Biochemist: The target is a DUF4145 domain-containing protein from a Candidatus Bathyarchaeota archaeon.

Target sequence: MNYAKRYKTSLLSRGLSFSELQSQIREYDQLPPEGYKADIKTMNLFNIRYILEKEARRIYSFYNEDTRKSLFPMTIALHNLGIIDRTAFDSLGEVSAITNRAIHGEPINEKQYTWAYDVGFNLITYLRMIKPTVNE

Starting minibinder: MEYKDLSPEERKVMQKEMKRKMKEAWENGGEFDPVLEEFGLPPVGVNPKILKSPRDFDYMFDDIVEYFDDLYS

All structures and binding effects here are computed predictions, not laboratory measurements.

What happens on mutating the binder's Tyr67 to Leu and Asp70 to Gly, both in helix 3?

Structural biologist: Predicted affinity is lower. Tyr67 lay against the target's Pro73, Ile76 and Ala77 and hydrogen-bonded to Asn80, while Asp70 bonded to the target's Tyr60 and Lys69. The variant cannot be placed reliably, so its contacts are unknown.

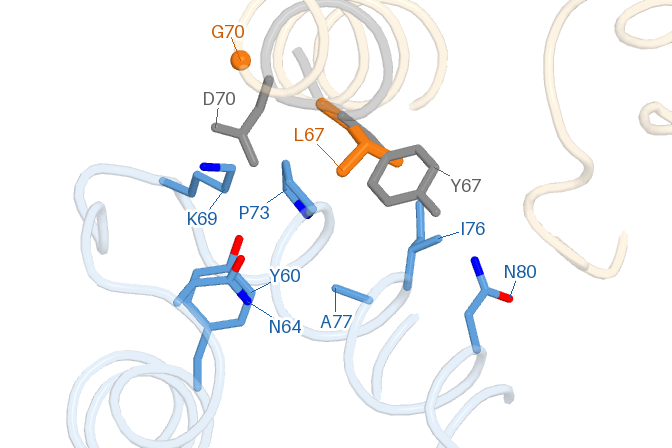
Tyr67 to Leu and Asp70 to Gly, with old side chains gray, new ones orange, and target residues including Lys69 and Asn80 blue. Here and below, any dashes link polar atoms that lie close in one sampled model; the text goes by what most predictions agree on, which may be fewer bonds.

Biochemist: And Met60 to Leu with Glu66 to Pro, in the same helix?

Structural biologist: The modelled interaction gets weaker. Leucine keeps methionine's contact with the target's Phe72, but proline loses glutamate's hydrogen bonds to the target's Ser70 and its contact with Pro73. Proline may also strain the helix.

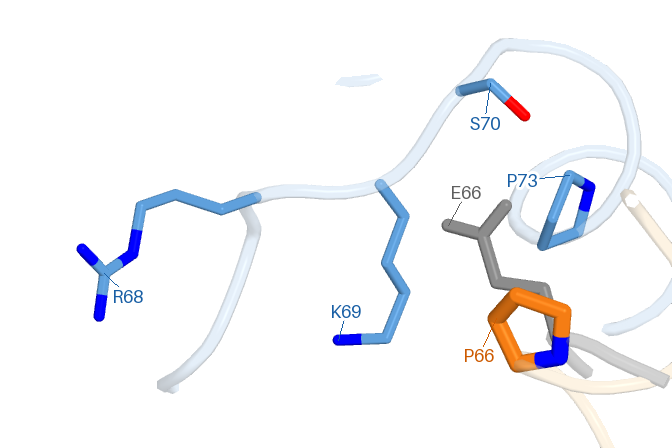
Glu66 to Pro, with the target's Ser70 and Pro73.

Biochemist: What about Ile50 to Glu, in the loop, with Met60 to Phe?

Structural biologist: Predicted affinity is far lower, and no dependable binding arrangement emerges. Ile50 rested on the target's Gly93 and Glu94, so a glutamate might be repelled, but the bulky phenylalanine could also be responsible.

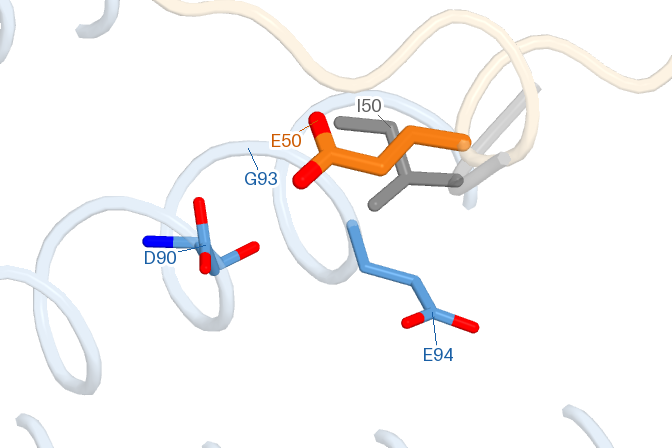
Ile50 to Glu, with the target's Gly93 and Glu94.

Biochemist: Arg55 to Ser, in helix 3?

Structural biologist: Predicted affinity is higher, and this becomes the working design. Arginine's salt bridge to the target's Glu106 gives way to a hydrogen bond from serine, and the binder's Tyr59 now bonds to Glu106 too. The smaller side chain may leave room for both.

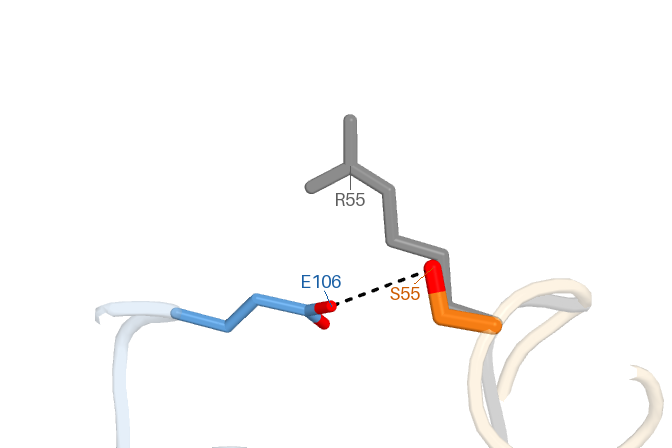
Arg55 to Ser, with the target's Glu106.

Biochemist: How does Ile50 to Val compare?

Structural biologist: Predicted affinity is about the same, so Ile50 stays. Valine covers the target's Gly93 and Glu94 as isoleucine does, suggesting that either branched, nonpolar side chain suffices.

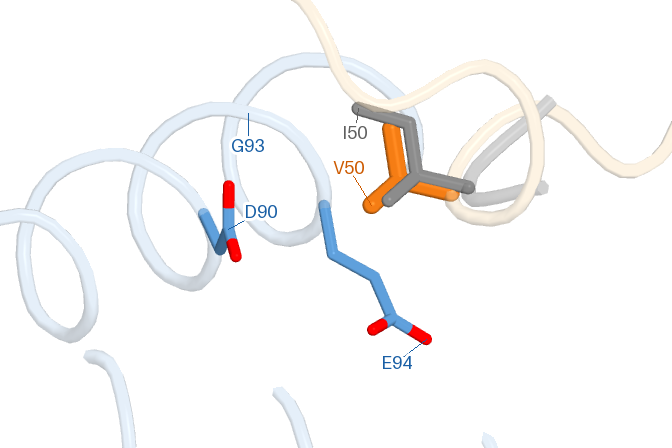
Ile50 to Val, with the target's Gly93 and Glu94.

Biochemist: And Tyr67 to Asn?

Structural biologist: The modelled interaction gets much weaker. Asparagine still meets the target's Pro73 and Ile76, but loses Ala77 and the hydrogen bond to Asn80. Tyrosine seems to supply both a broad ring for this nonpolar patch and a hydroxyl with enough reach.

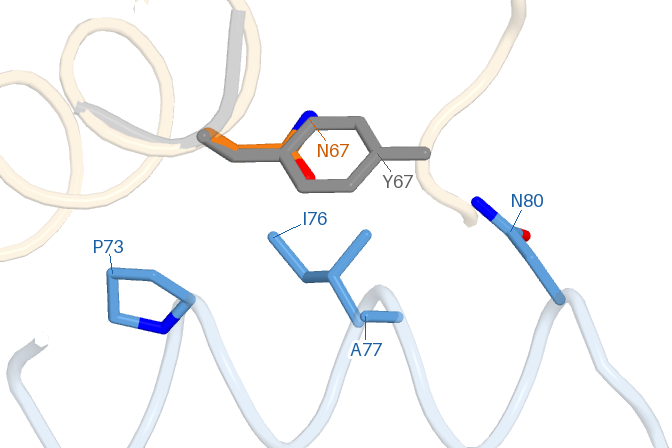
Tyr67 to Asn, with the target's Pro73, Ile76, Ala77 and Asn80.

Biochemist: Suppose we mutate Val46 to Phe, in the loop, and Tyr59 to Trp?

Structural biologist: That pair lowers predicted affinity. Phe46 touches the target's Phe72, as valine did. Trp59 retains the target's Asn100 but loses His104 and Glu106, and the binder's Asp56 now sits near the like-charged Glu106. The missing hydroxyl may matter, though neither mutation is isolated.

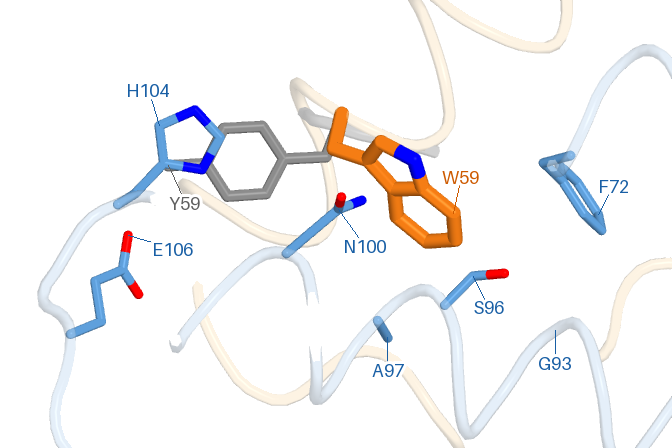
Tyr59 to Trp, with the target's Asn100, His104 and Glu106.

Biochemist: What does Met60 to Gln do?

Structural biologist: It weakens the modelled interaction. Both side chains touch the target's Phe72, so the contacts offer no clear explanation. Perhaps the polar amide gains too little in exchange for leaving water.

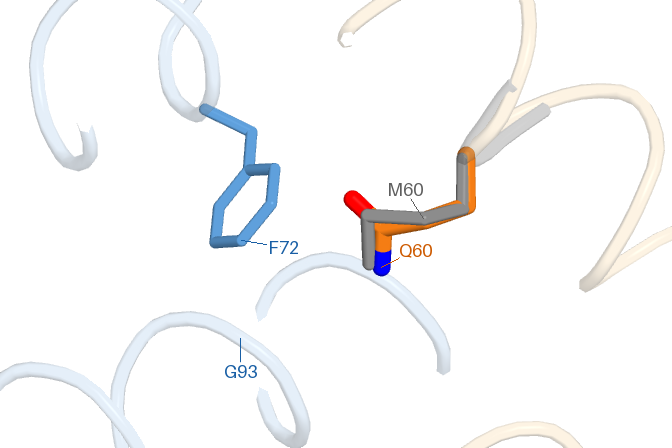
Met60 to Gln, with the target's Phe72 and Gly93.

Biochemist: And Ile50 to Gln?

Structural biologist: Predicted affinity is lower. Glutamine keeps the target's Glu94 and hydrogen-bonds to the backbone of Asp90, but leaves Gly93, and the binder's Met60 loses the target's Phe72. Nonpolar packing appears more useful here than the added bond.

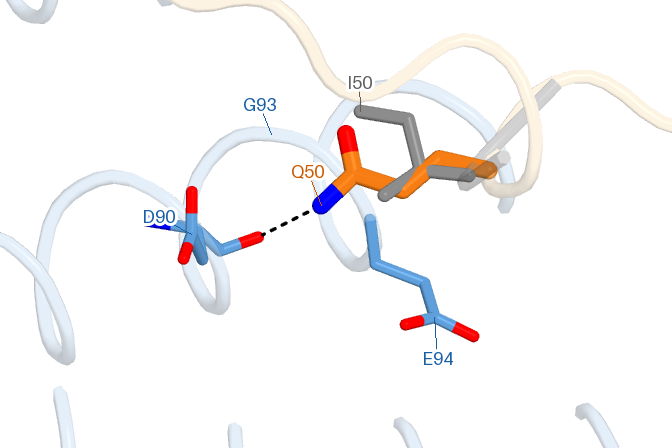
Ile50 to Gln, with the target's Asp90, Gly93 and Glu94.

Biochemist: What about Val44 to Ile with Gly45 to Asp, both in the loop?

Structural biologist: The modelled interaction gets stronger, and both mutations enter the working design. The partners are unchanged: binder residue 44 meets the target's Ile76, and the backbone of 45 bonds to Arg86. Extra nonpolar surface or a negative charge near that arginine could help, but the two cannot be separated.

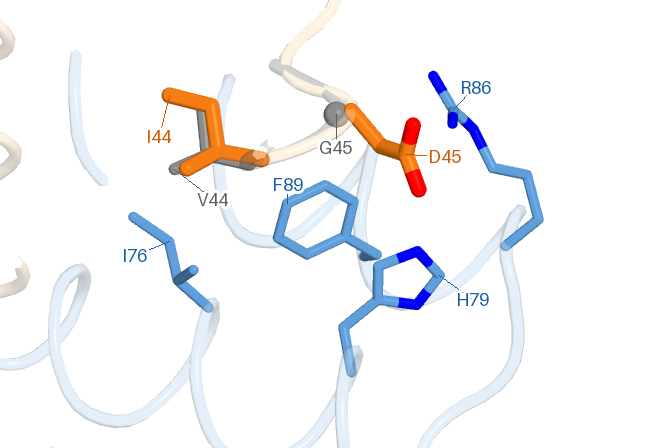
Val44 to Ile and Gly45 to Asp, with the target's Ile76 and Arg86.

Biochemist: From there, Asp45 to Trp with Asp70 to Glu?

Structural biologist: Predicted affinity is lower. Trp45 leans on the target's His79 and keeps the backbone bond to Arg86, but gives up the negative charge. Glu70 preserves the salt bridge to the target's Lys69 while approaching the target's Asp66, which may repel it.

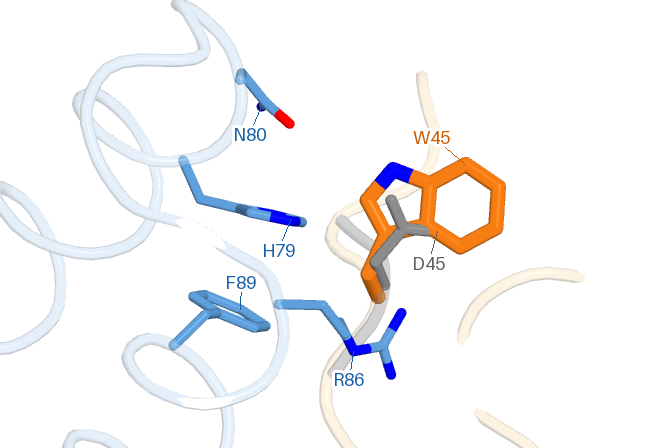
Asp45 to Trp, with the target's His79 and Arg86.

Biochemist: How does Met60 to Ala fare?

Structural biologist: The modelled interaction is essentially unchanged, and the working design keeps Met60. Alanine only grazes the target's Phe72, but the binder's Ile50 now reaches that ring and Val46 picks up the target's Ile76. These neighbours may compensate, leaving methionine dispensable.

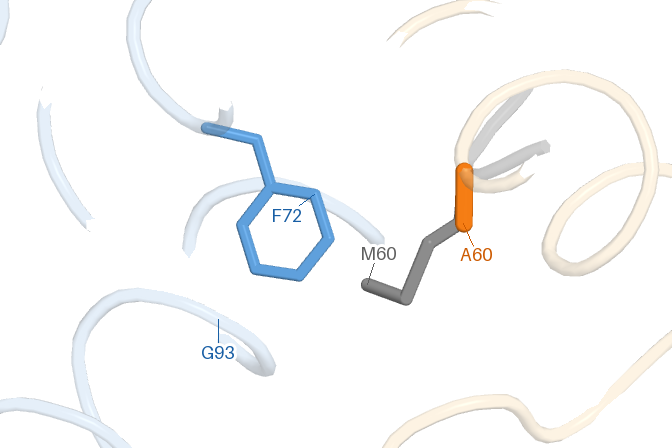
Met60 to Ala, with the target's Phe72 and Gly93.

Biochemist: And Asp45 to Leu with Asp70 to Trp?

Structural biologist: This gives far lower predicted affinity. Leu45 touches the target's His79 and retains the backbone bond to Arg86. Trp70 lies against the target's Tyr60, Lys69 and Ala77, but the salt bridge is gone. Losing two negative charges near positive residues plausibly outweighs the added packing.

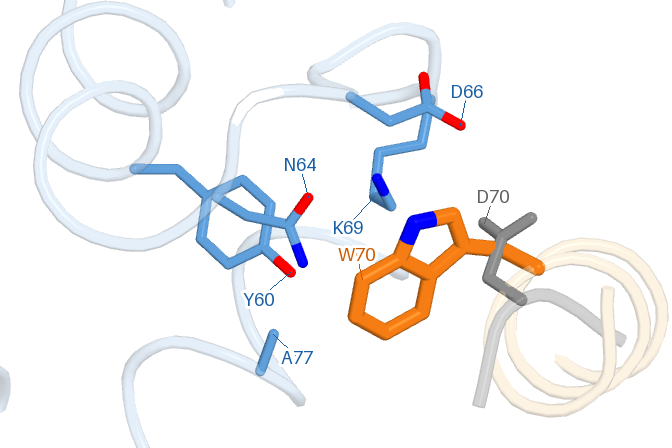
Asp70 to Trp, with the target's Tyr60, Lys69 and Ala77.

Biochemist: What about Met60 to Leu with Glu66 to Asp?

Structural biologist: The modelled interaction gets weaker. Leu60 still meets the target's Phe72. The shorter aspartate scarcely reaches the target's Pro73 and loses the bonds to Ser70, although the binder's Asp63 gains one. Glutamate's length may matter, but both variants that replace it also carry Leu60.

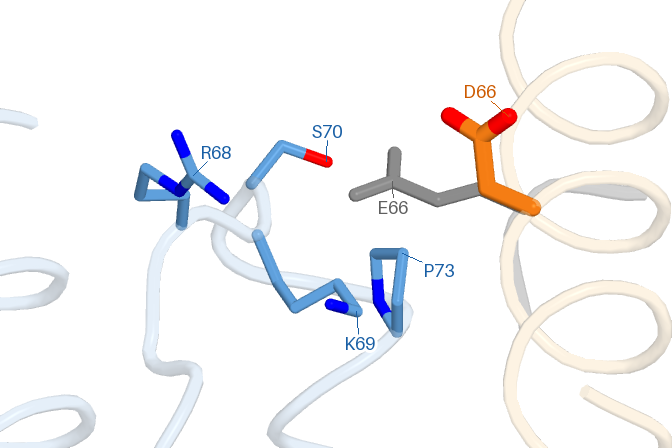
Glu66 to Asp, with the target's Ser70 and Pro73.

Biochemist: Ser53 to Asn, in the loop, with Met60 to Arg?

Structural biologist: Predicted affinity is higher, and the working design takes both. Ser53 brushed the target's Arg101, and asparagine only brushes that and Gln112. Arg60 keeps the target's Phe72, adds contact with Gly93, and hydrogen-bonds to the Gly93 backbone and Ser96. Its long chain can pack while its tip reaches polar partners, though Asn53 may also contribute.

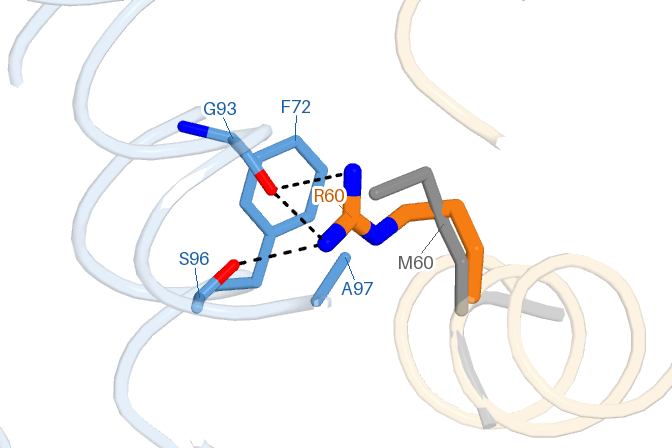
Met60 to Arg, with the target's Phe72, Gly93 and Ser96.

Biochemist: And Arg60 to Gln?

Structural biologist: The modelled interaction gets weaker, despite added loop contacts. Glutamine keeps the target's Phe72 and the backbone bond to Gly93, but loses the packing there and the bond to Ser96. This single mutation suggests that arginine's reach matters, and Arg60 stays.

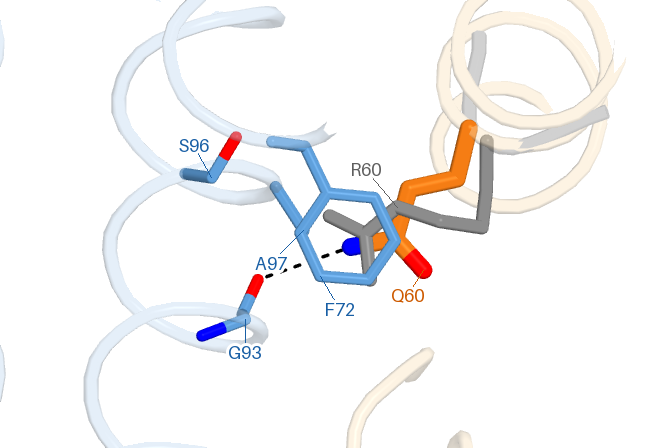
Arg60 to Gln, with the target's Phe72, Gly93 and Ser96.

Biochemist: Which design comes out best overall?

Structural biologist: The one carrying Val44 to Ile, Gly45 to Asp, Ser53 to Asn, Arg55 to Ser and Met60 to Arg. Its predicted affinity is far higher than the starting design's, and its interface is modelled with confidence.

Final sequence: MEYKDLSPEERKVMQKEMKRKMKEAWENGGEFDPVLEEFGLPPIDVNPKILKNPSDFDYRFDDIVEYFDDLYS

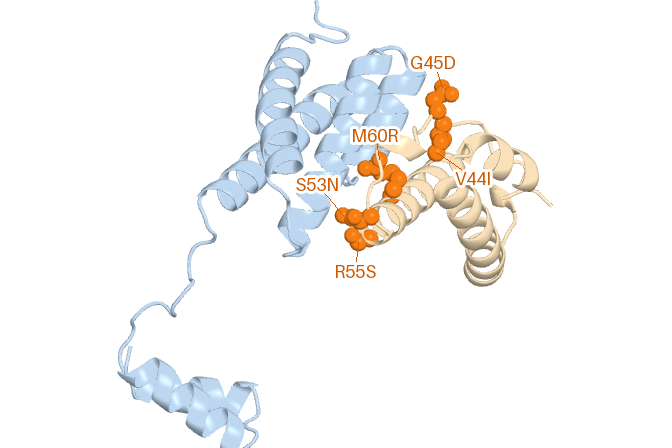
The final complex, with the target pale blue, the binder pale orange and side chains that differ from the start as orange spheres.

Biochemist: So what does this target want from a binder?

Structural biologist: In the binder's loop, the predictions favor branched, nonpolar side chains: Ile44 against the target's Ile76, Val46 against Phe72, and Ile or Val at 50 against Gly93 and Glu94. They also favor the binder's Asp45 near the target's Arg86, though it never changes alone.

In helix 3, they favor Tyr67 across the target's Pro73, Ile76, Ala77 and Asn80, Arg60 spanning the target's Phe72, Gly93 and Ser96, and Ser55 with Tyr59 at the target's Glu106. On evidence from paired mutations, they favor keeping Glu66 for the target's Ser70 and Asp70 for its Lys69. The binder's Asp56 and Asp63 also meet the target, at Arg101 and at Phe72 and Pro73 respectively, but are never varied.

The predictions argue against shrinking the binder's Tyr67, placing glutamine at 50 or 60, and, less certainly, trading the acids at 45 and 70 for bulky nonpolar side chains.